# Interface substitutions in a nanobody designed against a RelE/ParE toxin

The starting design was a 118-residue nanobody modelled against a helical surface of a type II toxin-antitoxin RelE/ParE family toxin from Rhizobium rhizogenes. All structures, and every gain, loss or lack of change described here, were computed rather than measured.

Target sequence: MERHIGTHARRSIAPRRGGEQLGSCSNNAAFPYRAYRADLEKIVGYIAQNNLTAALAMWDEIEAQVERLRDFPHSGRIGRLPGTRELVVTRTSFLVVYRVEDNIELIRVLHGAQQWPPVDSE

Starting nanobody: EVQLQASGGGLVQPGGSLRLSCAASGINLRGVITSWYRQAPGKQREVVATIFSDGSPFYQDSVEGRFTISRDMAKNTVYLQMNSLKPEDTAVYFCNALRMGGRITQYWGQGTQVTVSS

Co-folded model of the target and the binder:
């Protein structure tokens, strides 16, 4: 009940705190939502059905363009969902829905024909 | 080390059925995209069916309604149930896993031969 109780709680408040921040000097670290990662997985899997090499290149292209948001967080257009922006991923049919807060929050990846925001079914 | 072991191929008559298995070790299939590919003699390898990490499936048009992809997470195994087999389904079948993390990693199993002939 001495000093080894309170100290570790302070240091483990964020045990993986800023894993992205620790590996980068940028103030605009990117935080992908679970839904964002799921969207990417389906895009890559869909393309890989016909061309695995193209799927890997698509993944790299999306990641490269998203990485630029760390330096240019407002480069995407004002998003259809309030409070968001949309990065048109050039040379692809996809766009990234994101939000600029203290960090870049990556929300979704959409195919250009996909409806957005979702339409409520009554 | 990641290994994918495909099995269950064989010789069947048209209209018959086979069930392929792809047992994985060194990787948890819950977190990856798993696919069955096939390659017929003189043809390019093509995707047959995919199961995404969330469990949703996708099928090539020529097999939809006849083939079913599924998983057994307790056995860390992906299956391809092939019904109403046709001579056109004759090929070597391969399973593939695609892990998506900070870096995409692909794994292939050994092929298993499926022959549909009268």
């Amino acid at each position: 009940m001495e000093r080894h109780i309170g100290t570790h709680a302070r240091r483990s408040i964020a045990p993986r705190r800023g894993g992205e921040q620790l590996g980068s000097c940028s103030n605009n670290a990117a935080f992908p939502y679970r839904a964002y990662r799921a969207d990417l997985e389906k895009i890559v899997g869909y393309i890989a059905q016909n061309n695995l090499t193209a799927a890997l290149a698509m993944w790299d292209e999306i990641e490269a363009q998203v990485e630029r948001l760390r330096d240019f967080p407002h480069s995407g257009r004002i998003g259809r969902l309030p409070g968001t922006r949309e990065l048109v991923v050039t040379r692809t049919s996809f766009l990234v829905v994101y939000r600029v807060e203290d960090n870049i929050e990556l929300i979704r990846v959409l195919h250009g024909a996909q409806q957005w925001p979702p339409v409520d079914s009554e | 080390e990641v290994q994918l072991q495909a099995s269950g191929g064989g010789l069947v008559q048209p209209g018959g059925s086979l069930r392929l298995s792809c047992a994985a070790s060194g990787i948890n299939l819950r977190g990856v995209i798993t696919s069955w590919y096939r390659q017929a003699p003189g043809k390019q390898r093509e995707v047959v069916a995919t199961i995404f990490s969330d469990g949703s499936p996708f099928y090539q048009d020529s097999v939809e309604g006849r083939f079913t992809i599924s998983r057994d997470m307790a056995k860390n195994t992906v299956y391809l149930q092939m019904n109403s087999l046709k001579p056109e389904d004759t090929a070597v079948y391969f399973c593939n896993a695609l892990r998506m993390g900070g870096r995409i990693t692909q794994y292939w199993g050994q092929g298993t031969q499926v022959t549909v002939s009268s």

Numbering runs sequentially along each chain and follows no antibody scheme. The nanobody's Ile33 (CDR1) and its Phe52, Ser53 and Asp54 (CDR2) met the target's charged pair, Glu41 and Lys42, while Val47 and Phe58 lay against the target's Gln49. In CDR3, Met100, Ile104 and Gln106 covered a hydrophobic patch formed by the target's Val44, Leu52, Leu56 and Trp59. Each trial made substitutions in the best nanobody so far, called the reference, and was compared with it.

## CDR2 and its neighbours at the charged pair

The first trial, S53R, replaced a serine that hydrogen-bonded to the target's Glu41 through both backbone and side chain. It was predicted to impair binding, and the complex could not be modelled with confidence. Although arginine complements glutamate in charge, it was probably too long to reproduce the serine's close geometry.

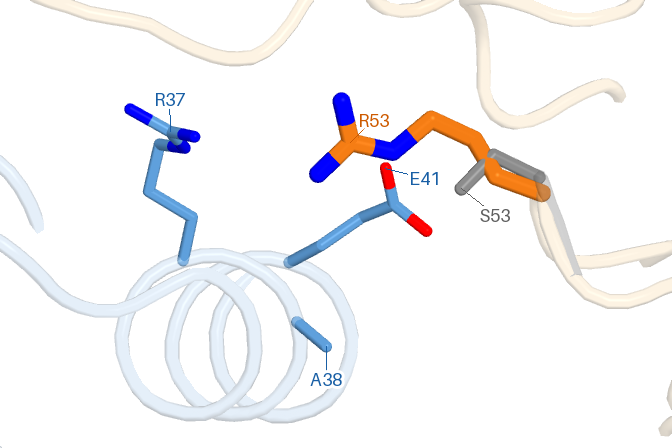
S53R overlaid on the earlier pose near Arg37, Ala38 and Glu41, with the old side chain gray, the new one orange and target residues blue. The close-ups each come from a single predicted structure, whose polar contacts are dashed; the text counts only contacts that most of the models share.

S53Y exchanged the same Glu41-bonded serine for tyrosine. Predicted affinity was lower, with no reliable pose. Tyrosine retains a hydroxyl, but its ring presumably held that group too far from the backbone.

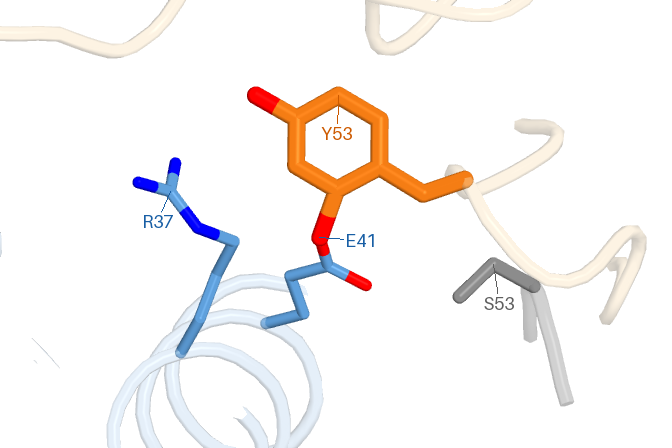
S53Y beside the target's Arg37 and Glu41.

I33H+T50R+L98P altered a residue in each CDR. Ile33 had rested against the target's Glu41, while Thr50 and Leu98 only grazed its Gln49 and Leu52, respectively. The variant came out behind in the prediction and had no dependable placement. Arginine's bulk or proline's backbone constraint could have been responsible, but no substitution was tested alone.

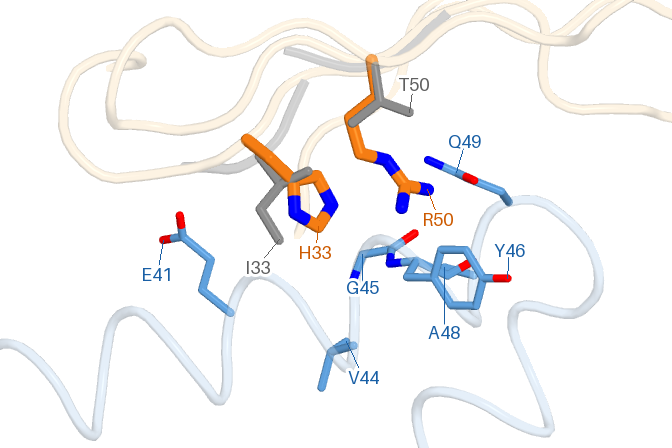
I33H and T50R overlaid on the earlier pose near the target's Glu41, Val44, Gly45 and Gln49.

With S53Q, glutamine took the place of the serine bonded to the target's Glu41. The modelled interface deteriorated, and the pose was uncertain. Since charged, aromatic and neutral polar replacements had all fared poorly, serine's small size seemed to matter.

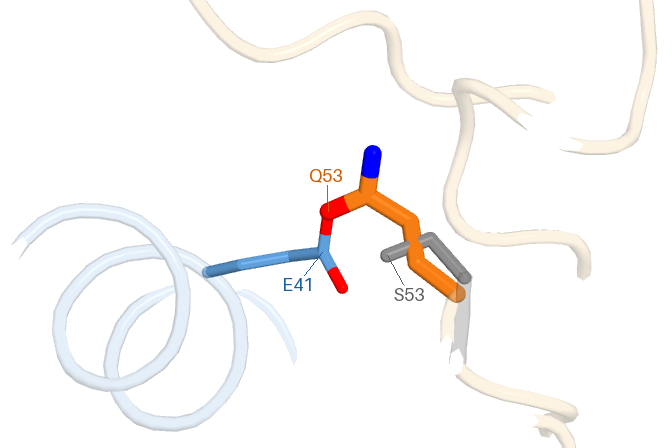
S53Q overlaid on the earlier pose beside the target's Glu41.

D54P+F58P replaced the aspartate that formed a salt bridge with the target's Lys42 and the ring that lay against its Gln49. Binding was predicted to weaken, and no trustworthy pose emerged. Besides removing those side chains, the prolines may have distorted CDR2.

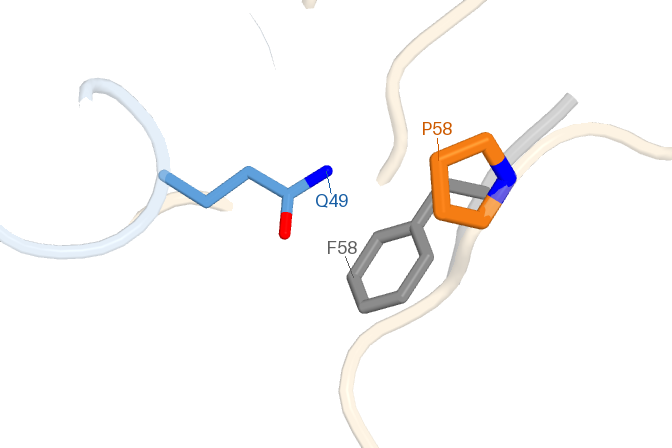
F58P overlaid on the earlier pose beside the target's Gln49.

F52Y+G102A changed a phenylalanine resting against the target's Lys42 and a CDR3 glycine without lasting contacts. The pair was predicted to improve binding and became the reference. Tyr52 now touched both Glu41 and Lys42, whereas Ala102 made no steady contact. A ring with a polar tip plausibly suited these long, charged side chains, although alanine might have helped by stiffening its loop.

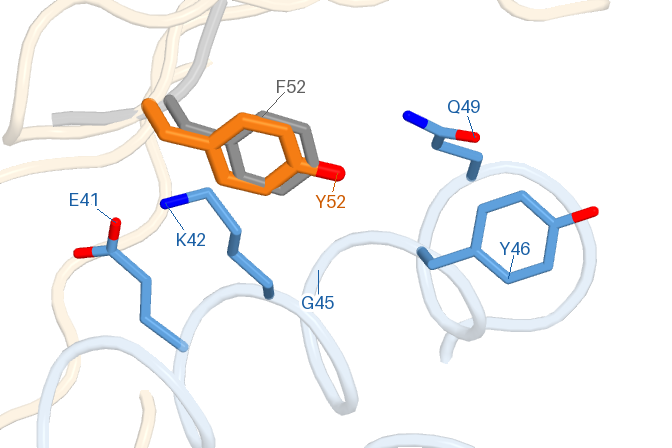
F52Y among the target's Glu41, Lys42, Gly45, Tyr46 and Gln49.

Y52K+S53R placed positive charges where tyrosine had covered the target's Glu41 and Lys42 and serine had bonded to Glu41. Predicted affinity was far lower, and the model gave no convincing arrangement. Any attraction to Glu41 may have been outweighed by lost packing and repulsion from Lys42.

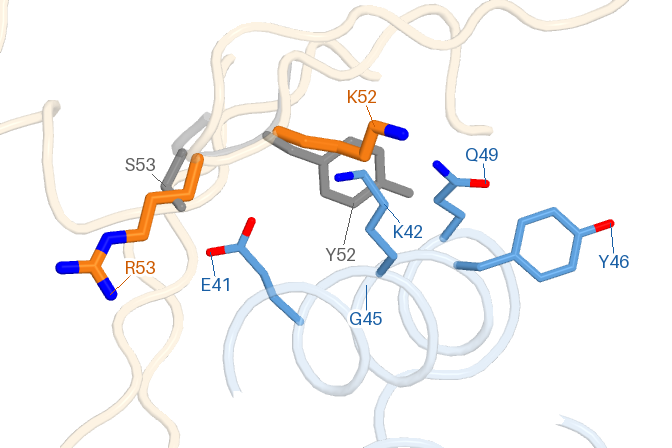
Y52K and S53R overlaid on the earlier pose near the target's Glu41, Lys42 and Gly45.

Y52K alone removed the ring from the target's charged pair while leaving Ser53 intact. It too came out far behind in the prediction, again without a secure pose. Lysine was therefore sufficient for a large loss, probably because it offered no flat surface and brought like charge near Lys42.

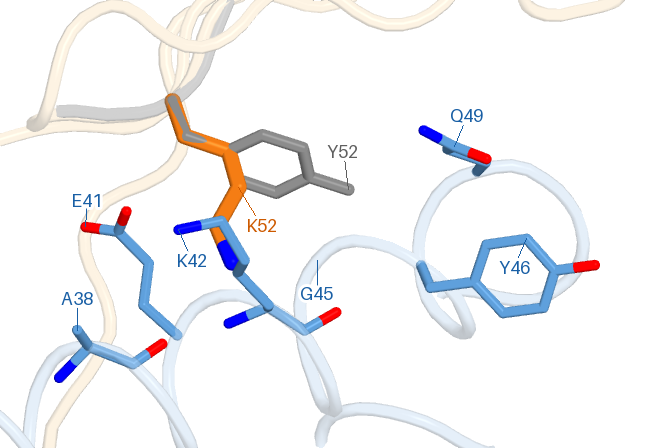
Y52K overlaid on the earlier pose near the target's Glu41, Lys42 and Tyr46.

## The loops around Trp59 and Lys42

In L29V+M100L+A102Q, only Met100 had been in steady contact, touching the target's Leu40, Glu41, Val44 and Trp59. The modelled interface improved, and all three substitutions were carried forward. Leu100 retained Glu41 and Trp59, while Val29 and Gln102 had no persistent partners. The contacts did not explain the gain, which could not be assigned to any one substitution.

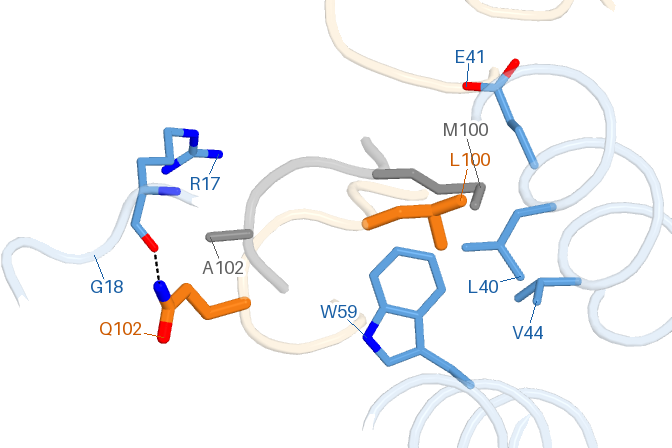
M100L and A102Q near the target's Leu40, Glu41, Val44 and Trp59.

S56W replaced a CDR2 serine that, in this reference, hydrogen-bonded to the target's Lys42. It was predicted to impair binding severely and left the pose unresolved. The indole could not accept the serine's hydrogen bond and may have crowded the loop.

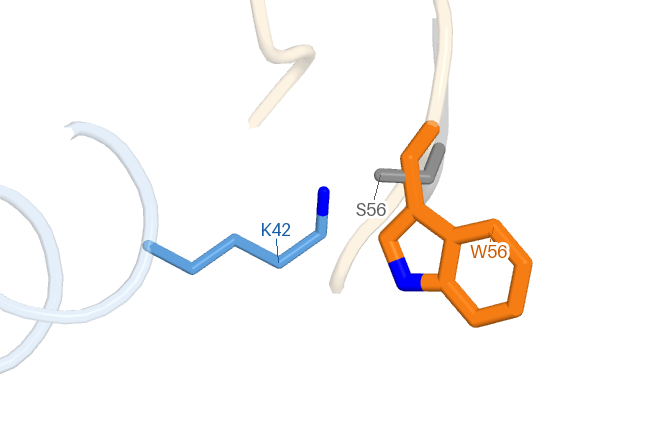
S56W beside the target's Lys42.

I104A shortened a CDR3 side chain lying against the target's Leu56 and Trp59. Predicted affinity was much higher, and the variant became the reference. Alanine kept those contacts and, as the pose shifted, gained a backbone hydrogen bond to the target's Asp60. The nanobody's Gly101 backbone bonded to Trp59, Tyr52 reached Gly45, and Leu98 settled against Leu52. The smaller side chain probably let CDR3 approach more closely, outweighing the loss of the Asp54 salt bridge and of Leu100's contact with Glu41.

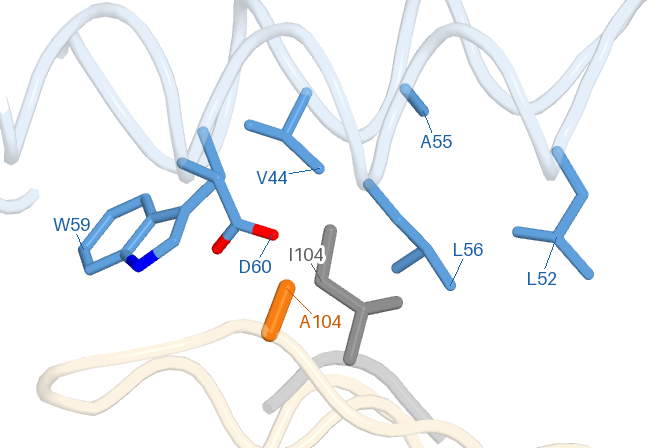
I104A among the target's Val44, Leu52, Leu56, Trp59 and Asp60.

I33L+S56A+A104L changed the isoleucine against the target's Glu41, the serine bonded to its Lys42, and the alanine beside its Leu56, Trp59 and Asp60. The modelled interface deteriorated sharply. Leu33 still touched Glu41, but Ala56 lost its partner, and Leu104 added Val44 while giving up the Asp60 bond. The Asp54 salt bridge and Leu100's contact with Glu41 returned. This suggested that bulk at 104 undid the closer fit, although the other substitutions may have contributed.

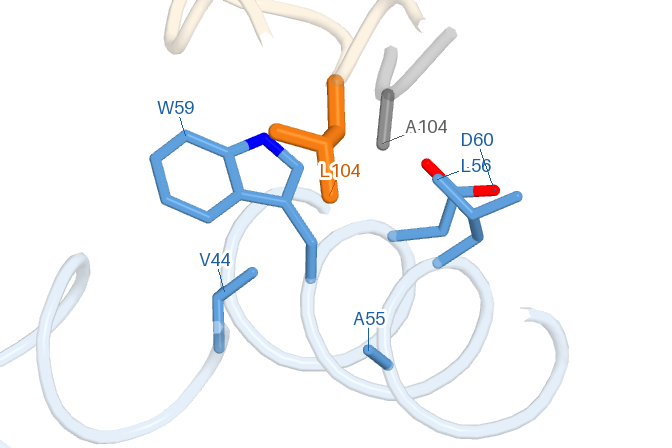
A104L among the target's Val44, Leu56, Trp59 and Asp60.

G101Y added a ring to the glycine whose backbone bonded to the target's Trp59. The variant fell far behind in the prediction. Tyrosine lay against Trp59, but the pose moved, breaking the backbone bonds from the nanobody's Leu100 to Arg37 and from Ala104 to Asp60, and parting Leu98 from Leu52. Glycine's size or flexibility was evidently worth more than the aromatic contact.

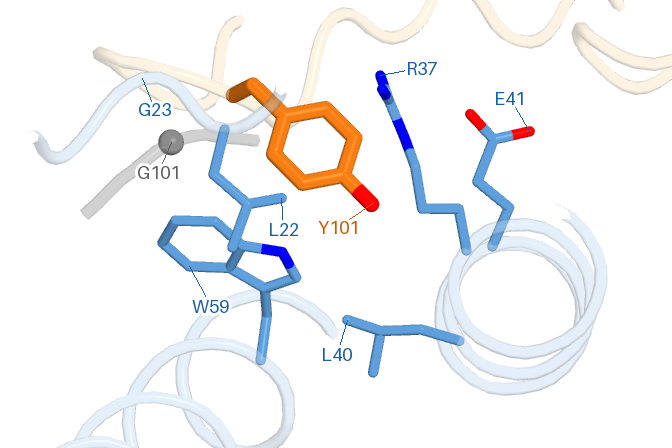
G101Y near the target's Arg37, Leu40, Glu41 and Trp59.

## The helical face from Glu41 to Gln49

Y52F+F58N removed the hydroxyl from the ring covering the target's Glu41, Lys42 and Gly45, and replaced the ring against its Gln49. Predicted affinity was lower. Phe52 kept the same partners, Asn58 hydrogen-bonded to Gln49, and the nanobody's Arg103 gained a salt bridge with Asp60. These polar gains apparently did not offset the missing hydroxyl, the lost aromatic surface, or both.

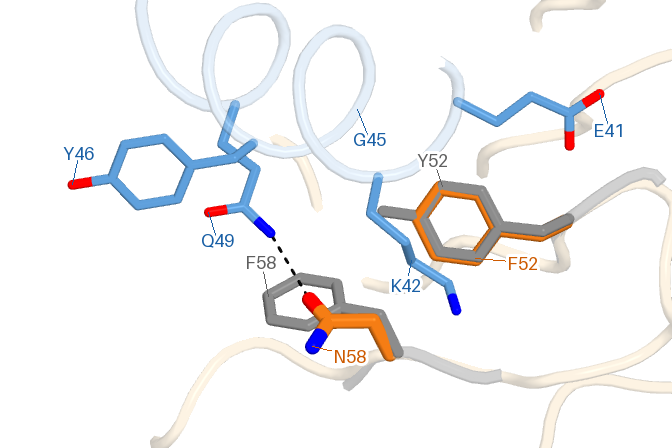
Y52F and F58N near the target's Glu41, Lys42, Gly45 and Gln49.

I33Y+S53Y enlarged the isoleucine that touched the target's Glu41 and the serine that bonded to it. The pair was predicted to impair binding greatly, and the nanobody could not be placed reliably. S53Y had already been unfavourable alone, so the result said little about tyrosine at 33.

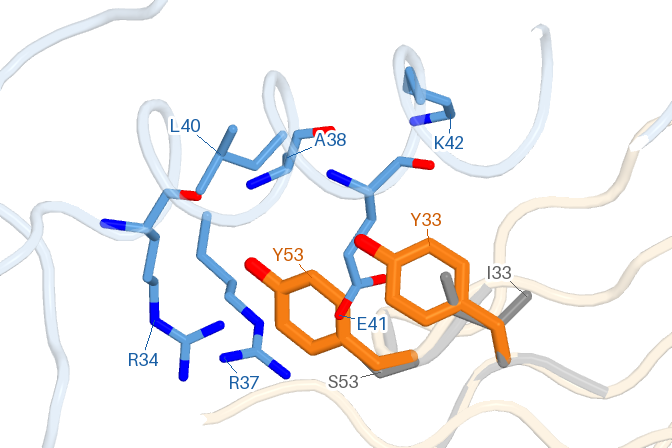
I33Y and S53Y overlaid on the earlier pose near the target's Arg37, Ala38, Glu41 and Lys42.

Y52F+S56N+L98W altered the tyrosine over the target's Glu41, Lys42 and Gly45, the serine bonded to Lys42, and the leucine against Leu52. The modelled interface deteriorated markedly, and the nanobody adopted a different pose. Phe52 traded Lys42 for Val44, Asn56 had no steady partner, and Trp98 met Trp59 instead of Leu52. The large indole may have forced the rearrangement, but its effect was not isolated.

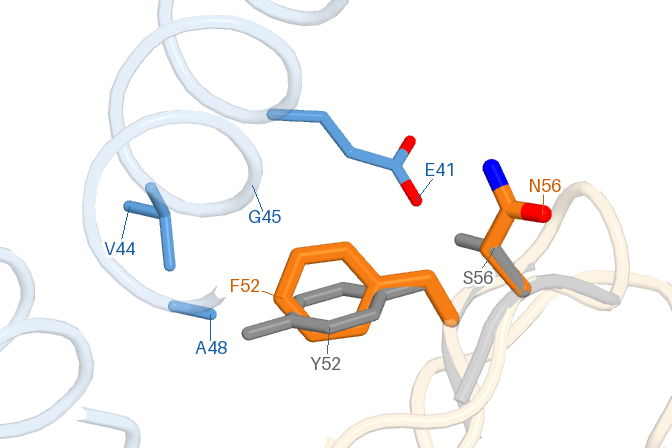
Y52F and S56N, with the old binder overlaid on the new pose, near the target's Glu41, Val44, Gly45 and Ala48.

Y52Q+R103H replaced the same tyrosine on the target's charged pair, together with an arginine that only brushed its Trp59 and Asp60. Predicted affinity dropped steeply, and the binding mode was unclear. As with lysine, loss of the ring at 52 was a likely cause, though His103 could have shared in it.

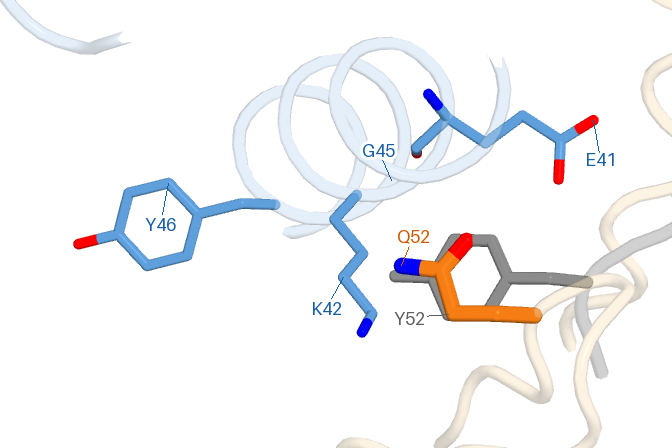
Y52Q near the target's Glu41, Lys42, Gly45 and Tyr46.

I33F+S56T enlarged the residues that touched the target's Glu41 and bonded to its Lys42, respectively. Predicted binding was essentially unchanged, and the reference was retained. Phe33 extended to Val44 and Gly45, while Thr56 only skimmed Lys42. Elsewhere, the nanobody's Leu98 gained Leu56, but Leu100 lost Val44 and Tyr37 lost its bond to the backbone of Ala48. Gains and losses seemed to cancel.

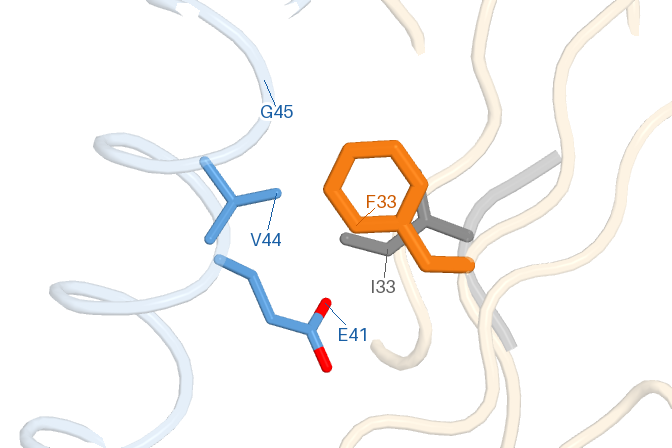
I33F beside the target's Glu41, Val44 and Gly45.

## The interface as a whole

The best design was the reference established by I104A. It differed from the start by L29V+F52Y+M100L+G102Q+I104A, had a confidently modelled interface, and came out far ahead of the starting design in the prediction.

Final nanobody: EVQLQASGGGLVQPGGSLRLSCAASGINVRGVITSWYRQAPGKQREVVATIYSDGSPFYQDSVEGRFTISRDMAKNTVYLQMNSLKPEDTAVYFCNALRLGQRATQYWGQGTQVTVSS

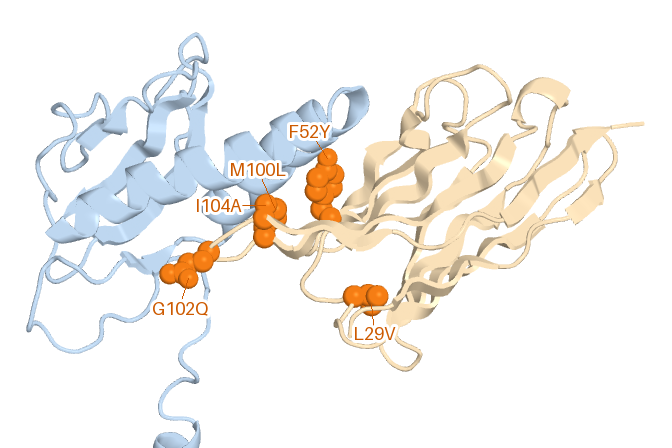
The final complex, with the target pale blue, the nanobody pale orange and side chains that differ from the start as orange spheres.

At the target's Glu41 and Lys42, the predictions favoured an aromatic residue at nanobody position 52, probably tyrosine, and a small hydrogen-bonding serine at 53. Serine also suited 56, although threonine was tolerated alongside Phe33. The target's Gln49 was covered by Val47 and Phe58, and its Leu52 by Leu98, Gln106 and Trp108, while the framework's Tyr37 bonded to the target backbone at Ala48.

Around the target's Trp59, the predictions favoured a compact CDR3, with leucine at 100, glycine at 101 and alanine at 104, whose backbone could bond to the target's Arg37, Trp59 and Asp60. They disfavoured longer side chains at 53, lysine at 52, tryptophan at 56 and bulk at 101 or 104, as well as the combinations containing proline. Close fit appeared to matter more than salt bridges, which were gained in losing variants and given up in the best one.